Binding a mixed polar and nonpolar face on a phage SWIM-type domain

A protein surface that is partly greasy and partly charged sets a binder two tasks at once. The nonpolar patches have to be covered by side chains that exclude water, while each charged group needs a partner of opposite charge or a hydrogen bond, because burying it unpaired is costly. The target here, a SWIM-type domain-containing protein from an uncultured Caudovirales phage, posed this problem to a nanobody whose three complementarity-determining loops (CDRs) and part of its framework faced the site. Structures and binding effects alike were computed, not measured: each effect was judged from how a structure prediction model rated the interface.

Target sequence: MKGAPSMPDWRTLQLFLENDGVHEVEADSEDYQKMRCTCPMYKSGRRCKHMRYVRKRLEENGGTYSIQIPSEVADDVVVSAMKDPAVFRQFIIDHAKIEVIE
Starting nanobody sequence: EVQLVESGGGVVQPGGSLRLSCAASGSVSNISFMAWYRQAPGKQRELVALISSSGVIKSADSVKGRFTISRVNAKDTVYLQMNSLRPEDTALYYCYMYKLGRDGPEQYWGQGTLVTVSS

Predicted starting complex, target first:
């Protein structure tokens, strides 16, 4: 028997501000083609606008996601946050632009 | 399961002040942020202000300088101090919590507290 499939190691890439609350798109840390979203459309098994937005930006940036943060956030804060998944998620919540699409 | 209860709404004249409170009860671990939203008659619900678990604050441009969101010492209580109130601030104000649950992010809404600004 082959070993059990590894579970994705989900990392938050983008928060979205909607009238029904905040939703987030996560991607697997080893394969950014594996994504999920917390919104009702995605949870019902359908494609959602949030995942389309993130995929488009991944493609435009050659397979990496460009996180938009205020210029006053120091680079060493960014580097430190990338070392720990929980610290990184909190960094996204605190500092990353929360997108409003259409 | 989390329950959010707002209080502090009421009727106030233009230029007046109100302080809204939101208390959370139930299992309130792993809060990512708490926020206030509002919905005026005939309009879509909109974010007013947000405070993250680390204390970072974000506010809508329309309320900057007039409204202040705050938390009490790691308690699951959030406040909205509203100063220099205007008729366009009239709305139903909702408390909102975004947290990590066992199976990923969860969100919770209060029932709302009405703020009316009229002369």

Residues are numbered sequentially along each chain, not by an antibody scheme. The target site had two parts. One was a pair of strands and their turn, where L15, L17 and V22 offered nonpolar surface beside the acidic E18, E24 and E26. The other was the end of a helix, with R89, Q90, I93 and D94, followed by A96 and I98. In the starting model, CDR2 of the nanobody lay against the helix end, CDR3 lay mainly along the strands, and CDR1 reached both.

The first mutant combined K58L in CDR2 with P105T in CDR3, and it was predicted to diminish binding greatly. In the parent sequence, K58 hydrogen-bonded to the backbone of target I93 and A96, and P105 rested on E24 and T38. The model gave no reliable placement for either new side chain. Leucine cannot form the hydrogen bonds that lysine made, which may have contributed, but the pair does not separate the two effects. The parent sequence was kept.

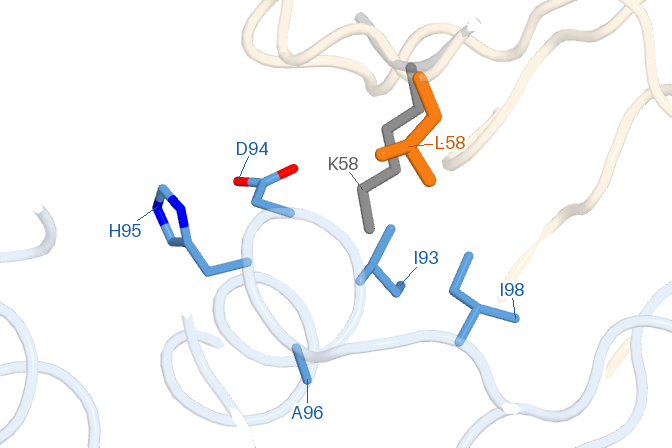
Close-up of K58L laid onto the earlier design's pose, with the old side chain in gray, the new one in orange and target residues I93, D94, H95, A96 and I98 in blue. Throughout, dashed lines are the polar contacts of just the one model drawn; some don't hold up in repeat predictions, and the text doesn't count them.

The next mutant carried Y98E and L100I, both in CDR3. The predicted effect was negative and large. Y98 had lain against target V22 and E24 and hydrogen-bonded to E24, while L100 had covered part of R89. E98 formed a salt bridge with R89 instead, and I100 made only slight contact with that arginine. A likely cost was the placing of a negative charge where the tyrosine had met the acidic E24. The parent sequence again stood.

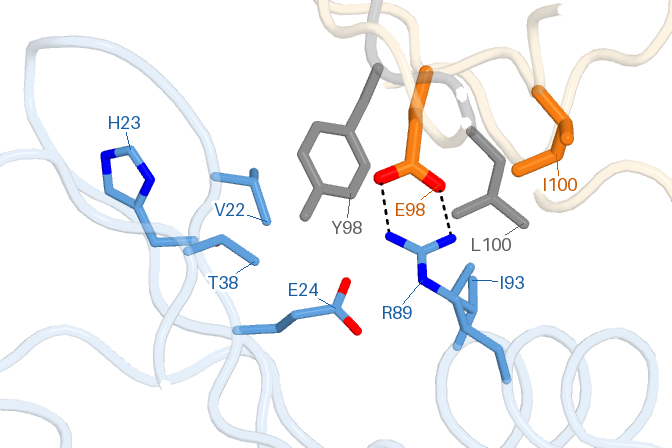
Close-up of Y98E and L100I with target residues V22, H23, E24, T38, R89 and I93.

Y98W and Q107R, again in CDR3, were then tested together, and the mutant was expected to hurt binding, though less severely than the two before it. W98 covered V22 and I93 and hydrogen-bonded to the backbone of V22, but the bond to E24 was gone. Q107 had bonded to the backbone of D20; R107 bonded to T38 and to the backbone of V22. The whole nanobody shifted, and S32 and Q44 lost their contacts with R89 and N19. Tryptophan supplied aromatic surface without replacing the link to E24, a plausible weakness. The parent sequence was unchanged.

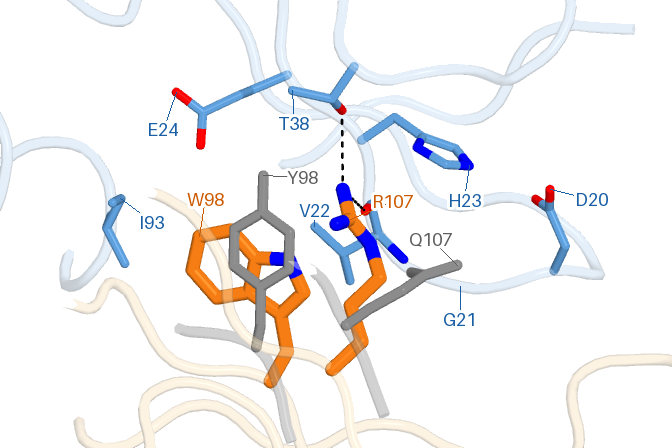
Close-up of Y98W and Q107R with target residues D20, G21, V22, H23, E24, T38 and I93.

Two neighboring CDR2 positions changed in the mutant S54N, V56I, which was predicted to boost binding. S54 had hydrogen-bonded to target D94, and V56 had rested against the same residue. N54 kept the hydrogen bond and added direct packing, while I56 preserved its predecessor's contact. Both new side chains are larger than the old ones, so fuller coverage of D94 may explain the gain, although the two were never separated. Both substitutions were carried forward into a new parent sequence.

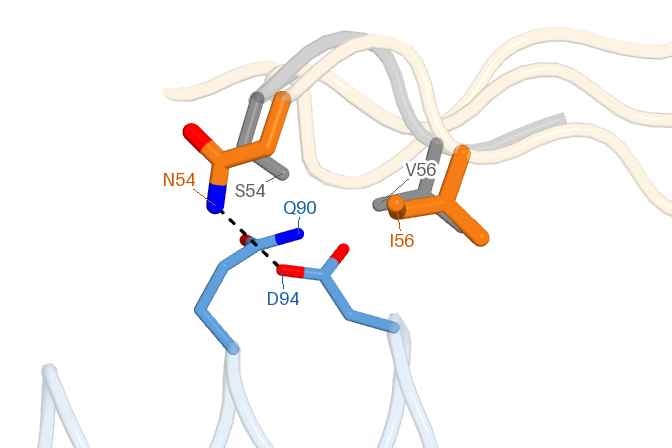
Close-up of S54N and V56I with target residues Q90 and D94.

S32Y in CDR1 was paired with P105D in CDR3, and the predicted effect was strongly negative. In the parent sequence, the S32 side chain hydrogen-bonded to R89 and its backbone to Q90, while P105 lay on E24 and T38. Neither replacement was placed reliably, so no new contacts can be read. An aspartate at 105 would bring negative charge toward E24, which could be unfavorable. The parent sequence remained that with N54 and I56.

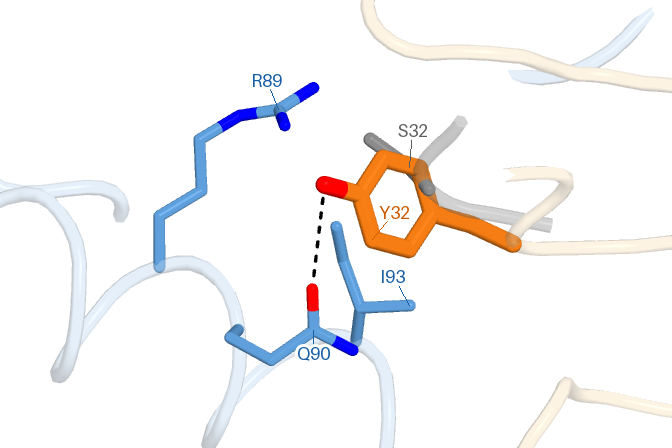
Close-up of S32Y with target residues R89, Q90 and I93.

A further CDR2 pair, S52F with I56L, was expected to hurt binding badly. S52 had hydrogen-bonded to D94, and I56 had packed against it. The model again settled on no dependable position for the new side chains. Phenylalanine has no polar group with which to replace the serine's hydrogen bond, a possible reason for the loss. Neither substitution was kept.

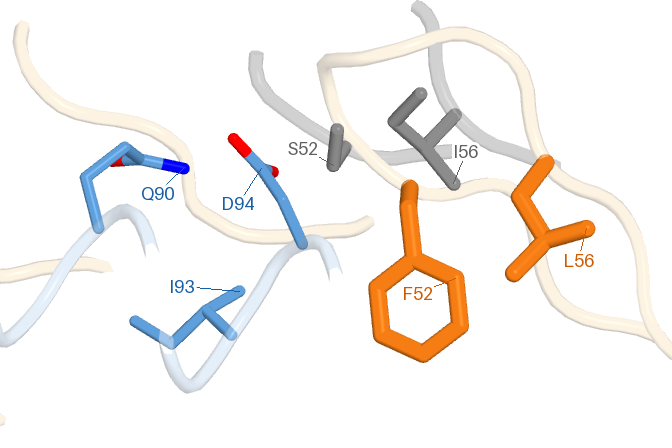
Close-up of S52F and I56L with target residues Q90, I93 and D94.

The mutant S32D, K58R joined a CDR1 substitution to one in CDR2, and binding was predicted to improve. D32 replaced the serine's hydrogen bond to R89 with a salt bridge and also lay against I93. R58 retained the hydrogen bonds that K58 had made to the backbone of I93 and A96, and it added packing on I98. The opposite charges of D32 and R89 suit each other, which probably helped. Some contacts were given up, namely P105 on E24 and Q107 to the backbone of D20. Both substitutions entered the parent sequence, without a test of either alone.

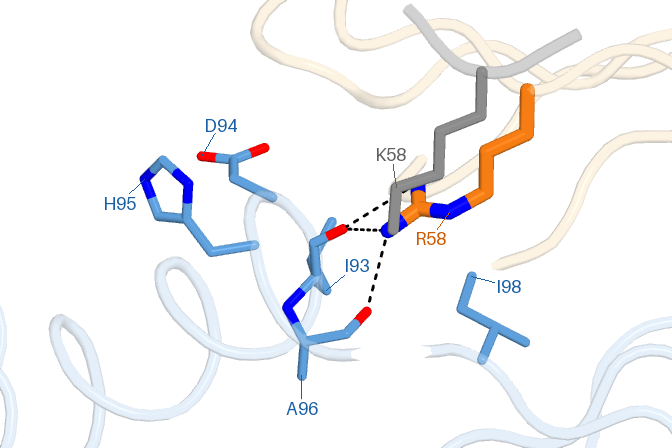
Close-up of K58R with target residues I93, D94, H95, A96 and I98.

P105G was made alone, so its outcome belongs to that substitution: a large predicted loss of binding. P105 had rested on target T38, and G105 scarcely met it. Nearby, L100 gained a backbone hydrogen bond to R89 and packing on I93, and the backbone of R102 bonded to R36, but these additions did not compensate. Glycine lacks a side chain and is more flexible than proline, so the loop may have lost both contact and stiffness. Proline stayed in the parent sequence.

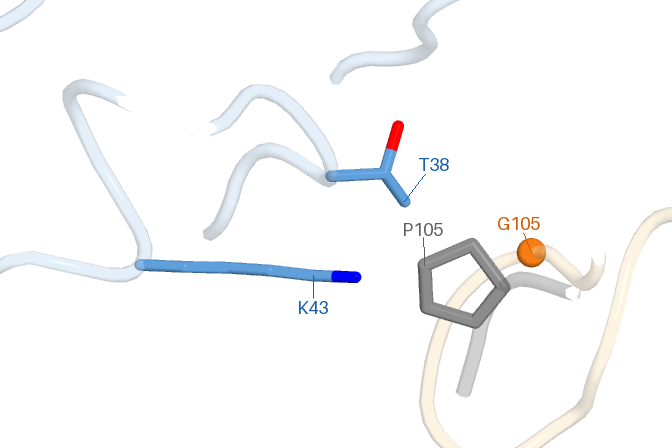
Close-up of P105G with target residues T38 and K43.

S53E in CDR2 and Y98G in CDR3 formed the following mutant, and its predicted effect was sharply negative. S53 had hydrogen-bonded to Q90, a residue that E53 hardly met. G98 made no lasting contact, so the tyrosine's packing on V22 and its bond to E24 both vanished. L100 moved onto V22 and I93, R102 came near the like-charged R36, and the salt bridge from D32 to R89 was lost. The absence of any side chain at 98 offers a simple partial explanation. The parent sequence was retained.

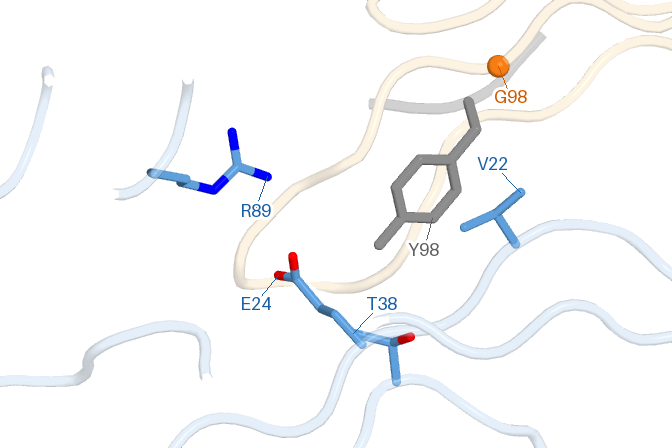
Close-up of Y98G with target residues V22, E24, T38 and R89.

Y96F and Y98W altered two CDR3 tyrosines together, and the mutant was predicted to bind much less well. F96 still packed on G21 and V22 but lost the hydrogen bond to the backbone of V22. W98 covered V22 and I93 and bonded to the backbone of V22, again without reaching E24. Contacts at the helix end also thinned, with S52 and I56 leaving D94. The missing link to E24 may be part of the cause, as it could have been in the earlier W98 mutant. Both tyrosines were retained.

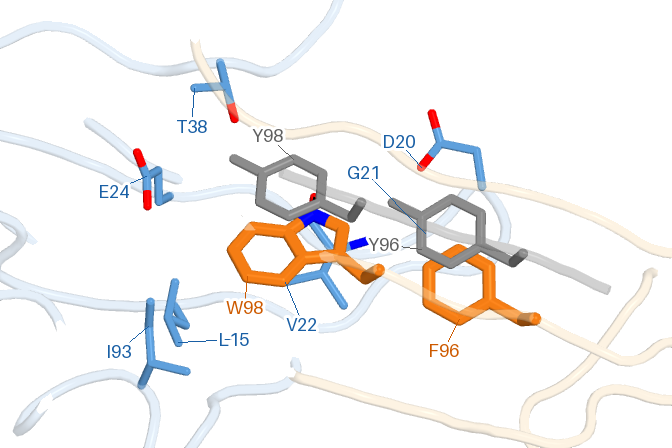
Close-up of Y98W and Y96F with target residues L15, D20, G21, V22, E24, T38 and I93.

With Y98L and Q107M, two polar CDR3 side chains gave way to nonpolar ones, and the mutant was expected to hurt binding severely. L98 still covered V22 but could not hydrogen-bond to E24. Q107 had made only light contact with D20, G21 and V22, and M107 made none that lasted. The salt bridge from D32 to R89 also disappeared, although D32 gained a hydrogen bond to Q90. Leucine's lack of a polar group fits the loss, without proving its source. The parent sequence did not change.

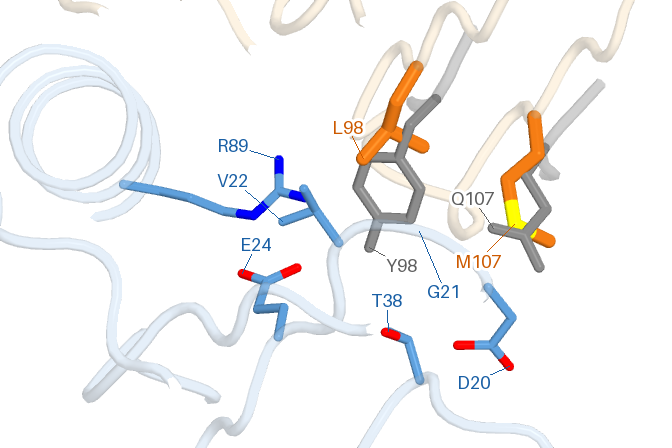
Close-up of Y98L and Q107M with target residues D20, G21, V22, E24, T38 and R89.

F33N in CDR1 was tested with L100M in CDR3, and binding was predicted to fall steeply. F33 had sat among L15, V22, I93 and I98, a thoroughly nonpolar group, whereas N33 only grazed V22 and I93. L100 had packed on E24 and R89, and M100 spread light contact over E24, E26, T38 and R89. Polar asparagine is poorly matched to greasy surroundings, a reasonable explanation for part of the effect. Neither substitution was carried forward.

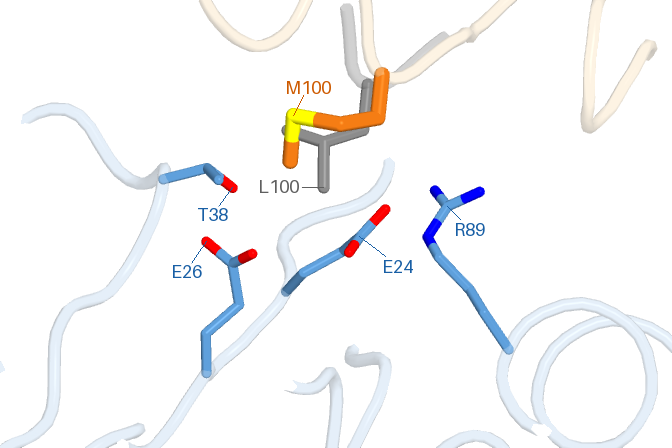
Close-up of L100M with target residues E24, E26, T38 and R89.

L50I, a single substitution in CDR2, was predicted to leave binding essentially unchanged. L50 had touched L17 and V22 only lightly, and I50 rested more firmly on L17. Leucine and isoleucine are equally nonpolar and alike in size, so a neutral result is unsurprising. The parent sequence kept its leucine.

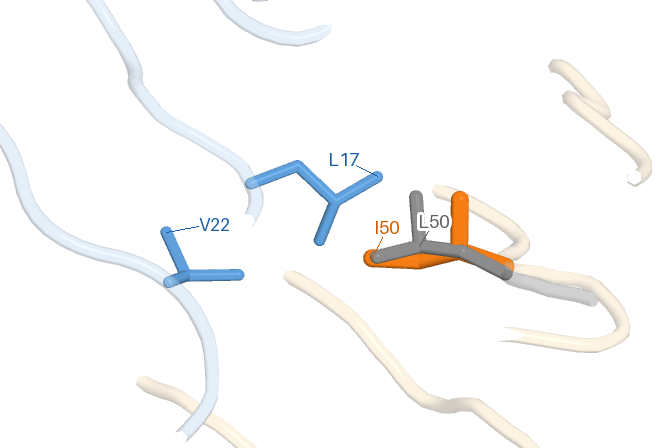
Close-up of L50I with target residues L17 and V22.

I56L returned, now alongside Y96S in CDR3, and the predicted effect was negative and large. L56 packed on H95 instead of D94. S96 had no stable contact, whereas Y96 had packed on G21 and V22 and bonded to the backbone of V22. The nanobody shifted, and D32 left R89 and came close to the like-charged D94. Serine is probably too small to fill the tyrosine's place. The parent sequence was left intact.

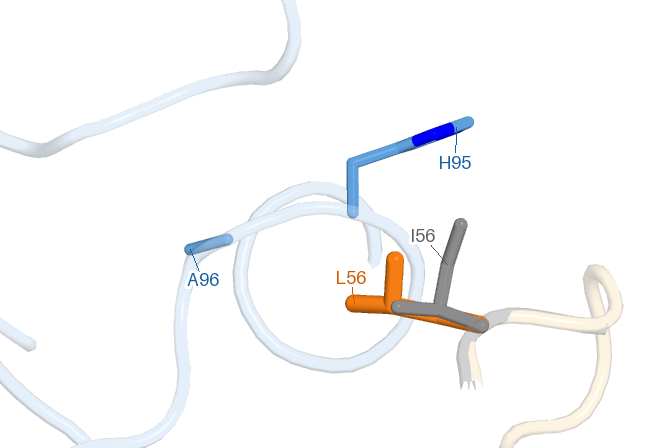
Close-up of I56L, the old binder laid onto the new pose, with target residues H95 and A96.

The mutant S53H, R58W changed two CDR2 positions and was predicted to weaken binding greatly. H53 exchanged the serine's hydrogen bond to Q90 for contact with D94. W58 packed on L17 and V100, abandoning the arginine's bonds to the backbone of I93 and A96. S52 and N54 lost their hydrogen bonds to D94, and D32 again drew near that acid instead of pairing with R89. Removing the positive charge at 58 may have weakened the hold on the helix end. Both parent residues were kept.

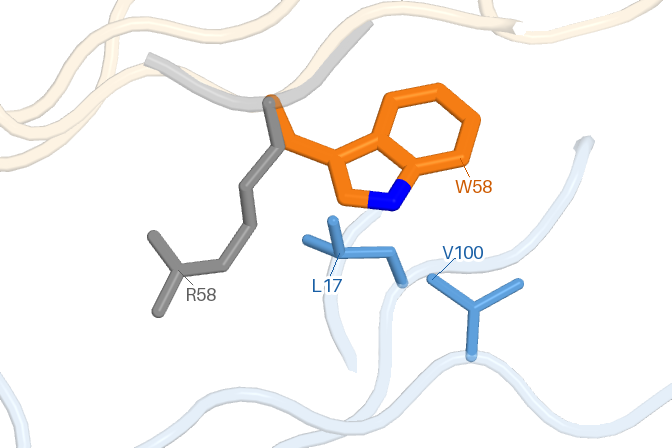
Close-up of R58W, the old binder laid onto the new pose, with target residues L17 and V100.

S52T in CDR2 and L100F in CDR3 made up the next mutant, which was expected to hurt binding strongly. The contacts do not explain why. T52 kept the hydrogen bond to D94 and added packing on I93, and F100 touched E24, E26, T38 and R89, more than L100 had. The only listed loss was a backbone hydrogen bond from R45 to N19. The parent sequence stood.

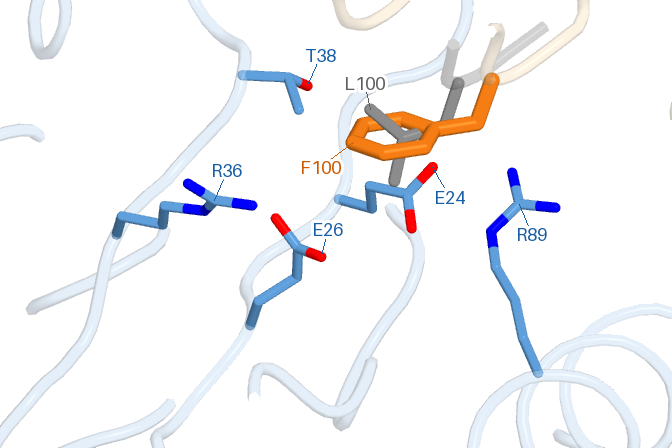
Close-up of L100F with target residues E24, E26, R36, T38 and R89.

Q107K was tested alone, and no real change in binding was predicted. Q107 had made only light contact with D20, G21 and V22. K107 formed hydrogen bonds to H23 and to the backbone of T38, yet these brought no predicted benefit, a reminder that added contacts need not add affinity. Glutamine remained in the parent sequence.

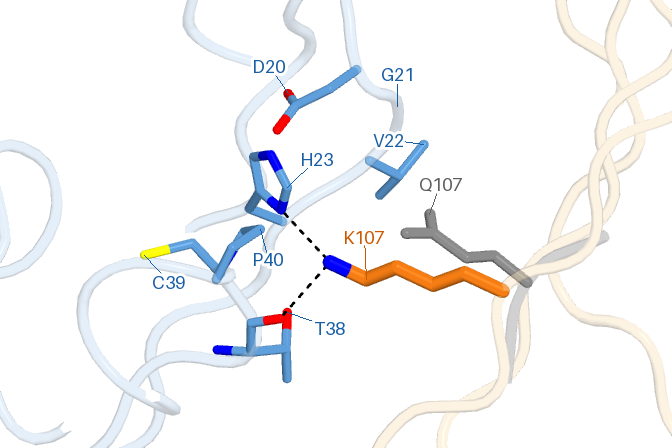
Close-up of Q107K with target residues D20, G21, V22, H23, T38, C39 and P40.

Y96H, also a single substitution in CDR3, was predicted to boost binding. H96 packed on G21 but gave up the tyrosine's contact with V22 and its hydrogen bond to that residue's backbone. Q107 took over the bond to V22 and packed on G21, while R58 added a hydrogen bond to the backbone of D94. Y37 and R45 lost contacts with E18 and N19. The smaller histidine may have made room for Q107. The substitution was accepted.

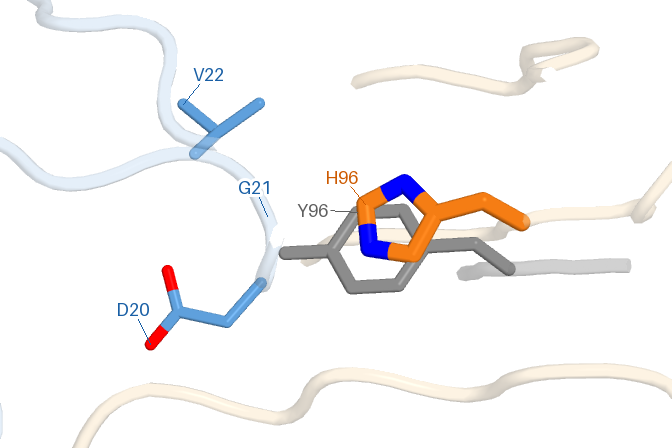
Close-up of Y96H with target residues D20, G21 and V22.

The best design overall was therefore the one carrying S32D, S54N, V56I, K58R and Y96H. Its predicted improvement over the starting nanobody was large, and its interface was modelled with confidence; whether it binds in reality is unknown.

Final nanobody sequence: EVQLVESGGGVVQPGGSLRLSCAASGSVSNIDFMAWYRQAPGKQRELVALISSNGIIRSADSVKGRFTISRVNAKDTVYLQMNSLRPEDTALYYCHMYKLGRDGPEQYWGQGTLVTVSS

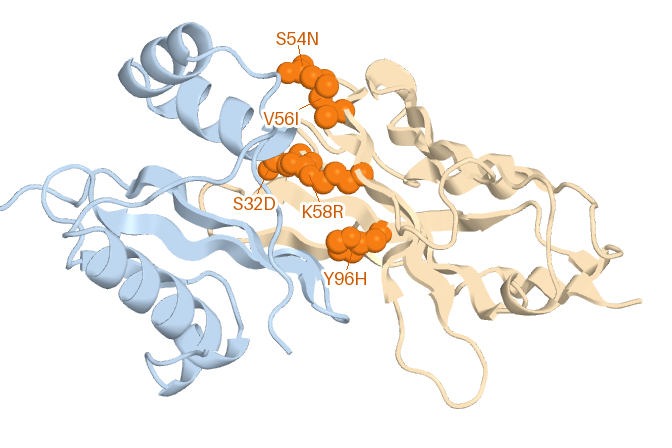
The whole final complex, with the target in pale blue, the binder in pale orange and the side chains that differ from the start as orange spheres.

At the helix end, the predictions favor a binder with complementary charge and small polar groups. Aspartate at 32 pairs with R89, and arginine at 58 holds the backbone of I93, D94 and A96; these arrived together, so their shares are unknown. Serines at 52 and 53 and asparagine at 54 bond to D94 or Q90, with isoleucine at 56 packed beside them. Every replacement tried at 52 or 53 accompanied a large predicted loss, as did leucine at 56, though always in pairs.

Along the strands, the predictions favor aromatic F33 over the nonpolar cluster and tyrosine at 98, which joins packing on V22 to a hydrogen bond with E24. Glutamate, tryptophan, glycine and leucine at 98 all lost that bond in mutants that fared worse, but none was tested alone. Leucine at 100 is also best left in place, for reasons the contacts leave unclear. Proline at 105 has firmer support, since glycine alone was predicted to be costly there. Histidine is preferred to tyrosine at 96, while position 107 accepts glutamine or lysine and position 50 leucine or isoleucine. What to avoid is an acid facing E24, a polar group among L15, V22, I93 and I98, and an uncharged side chain at 58.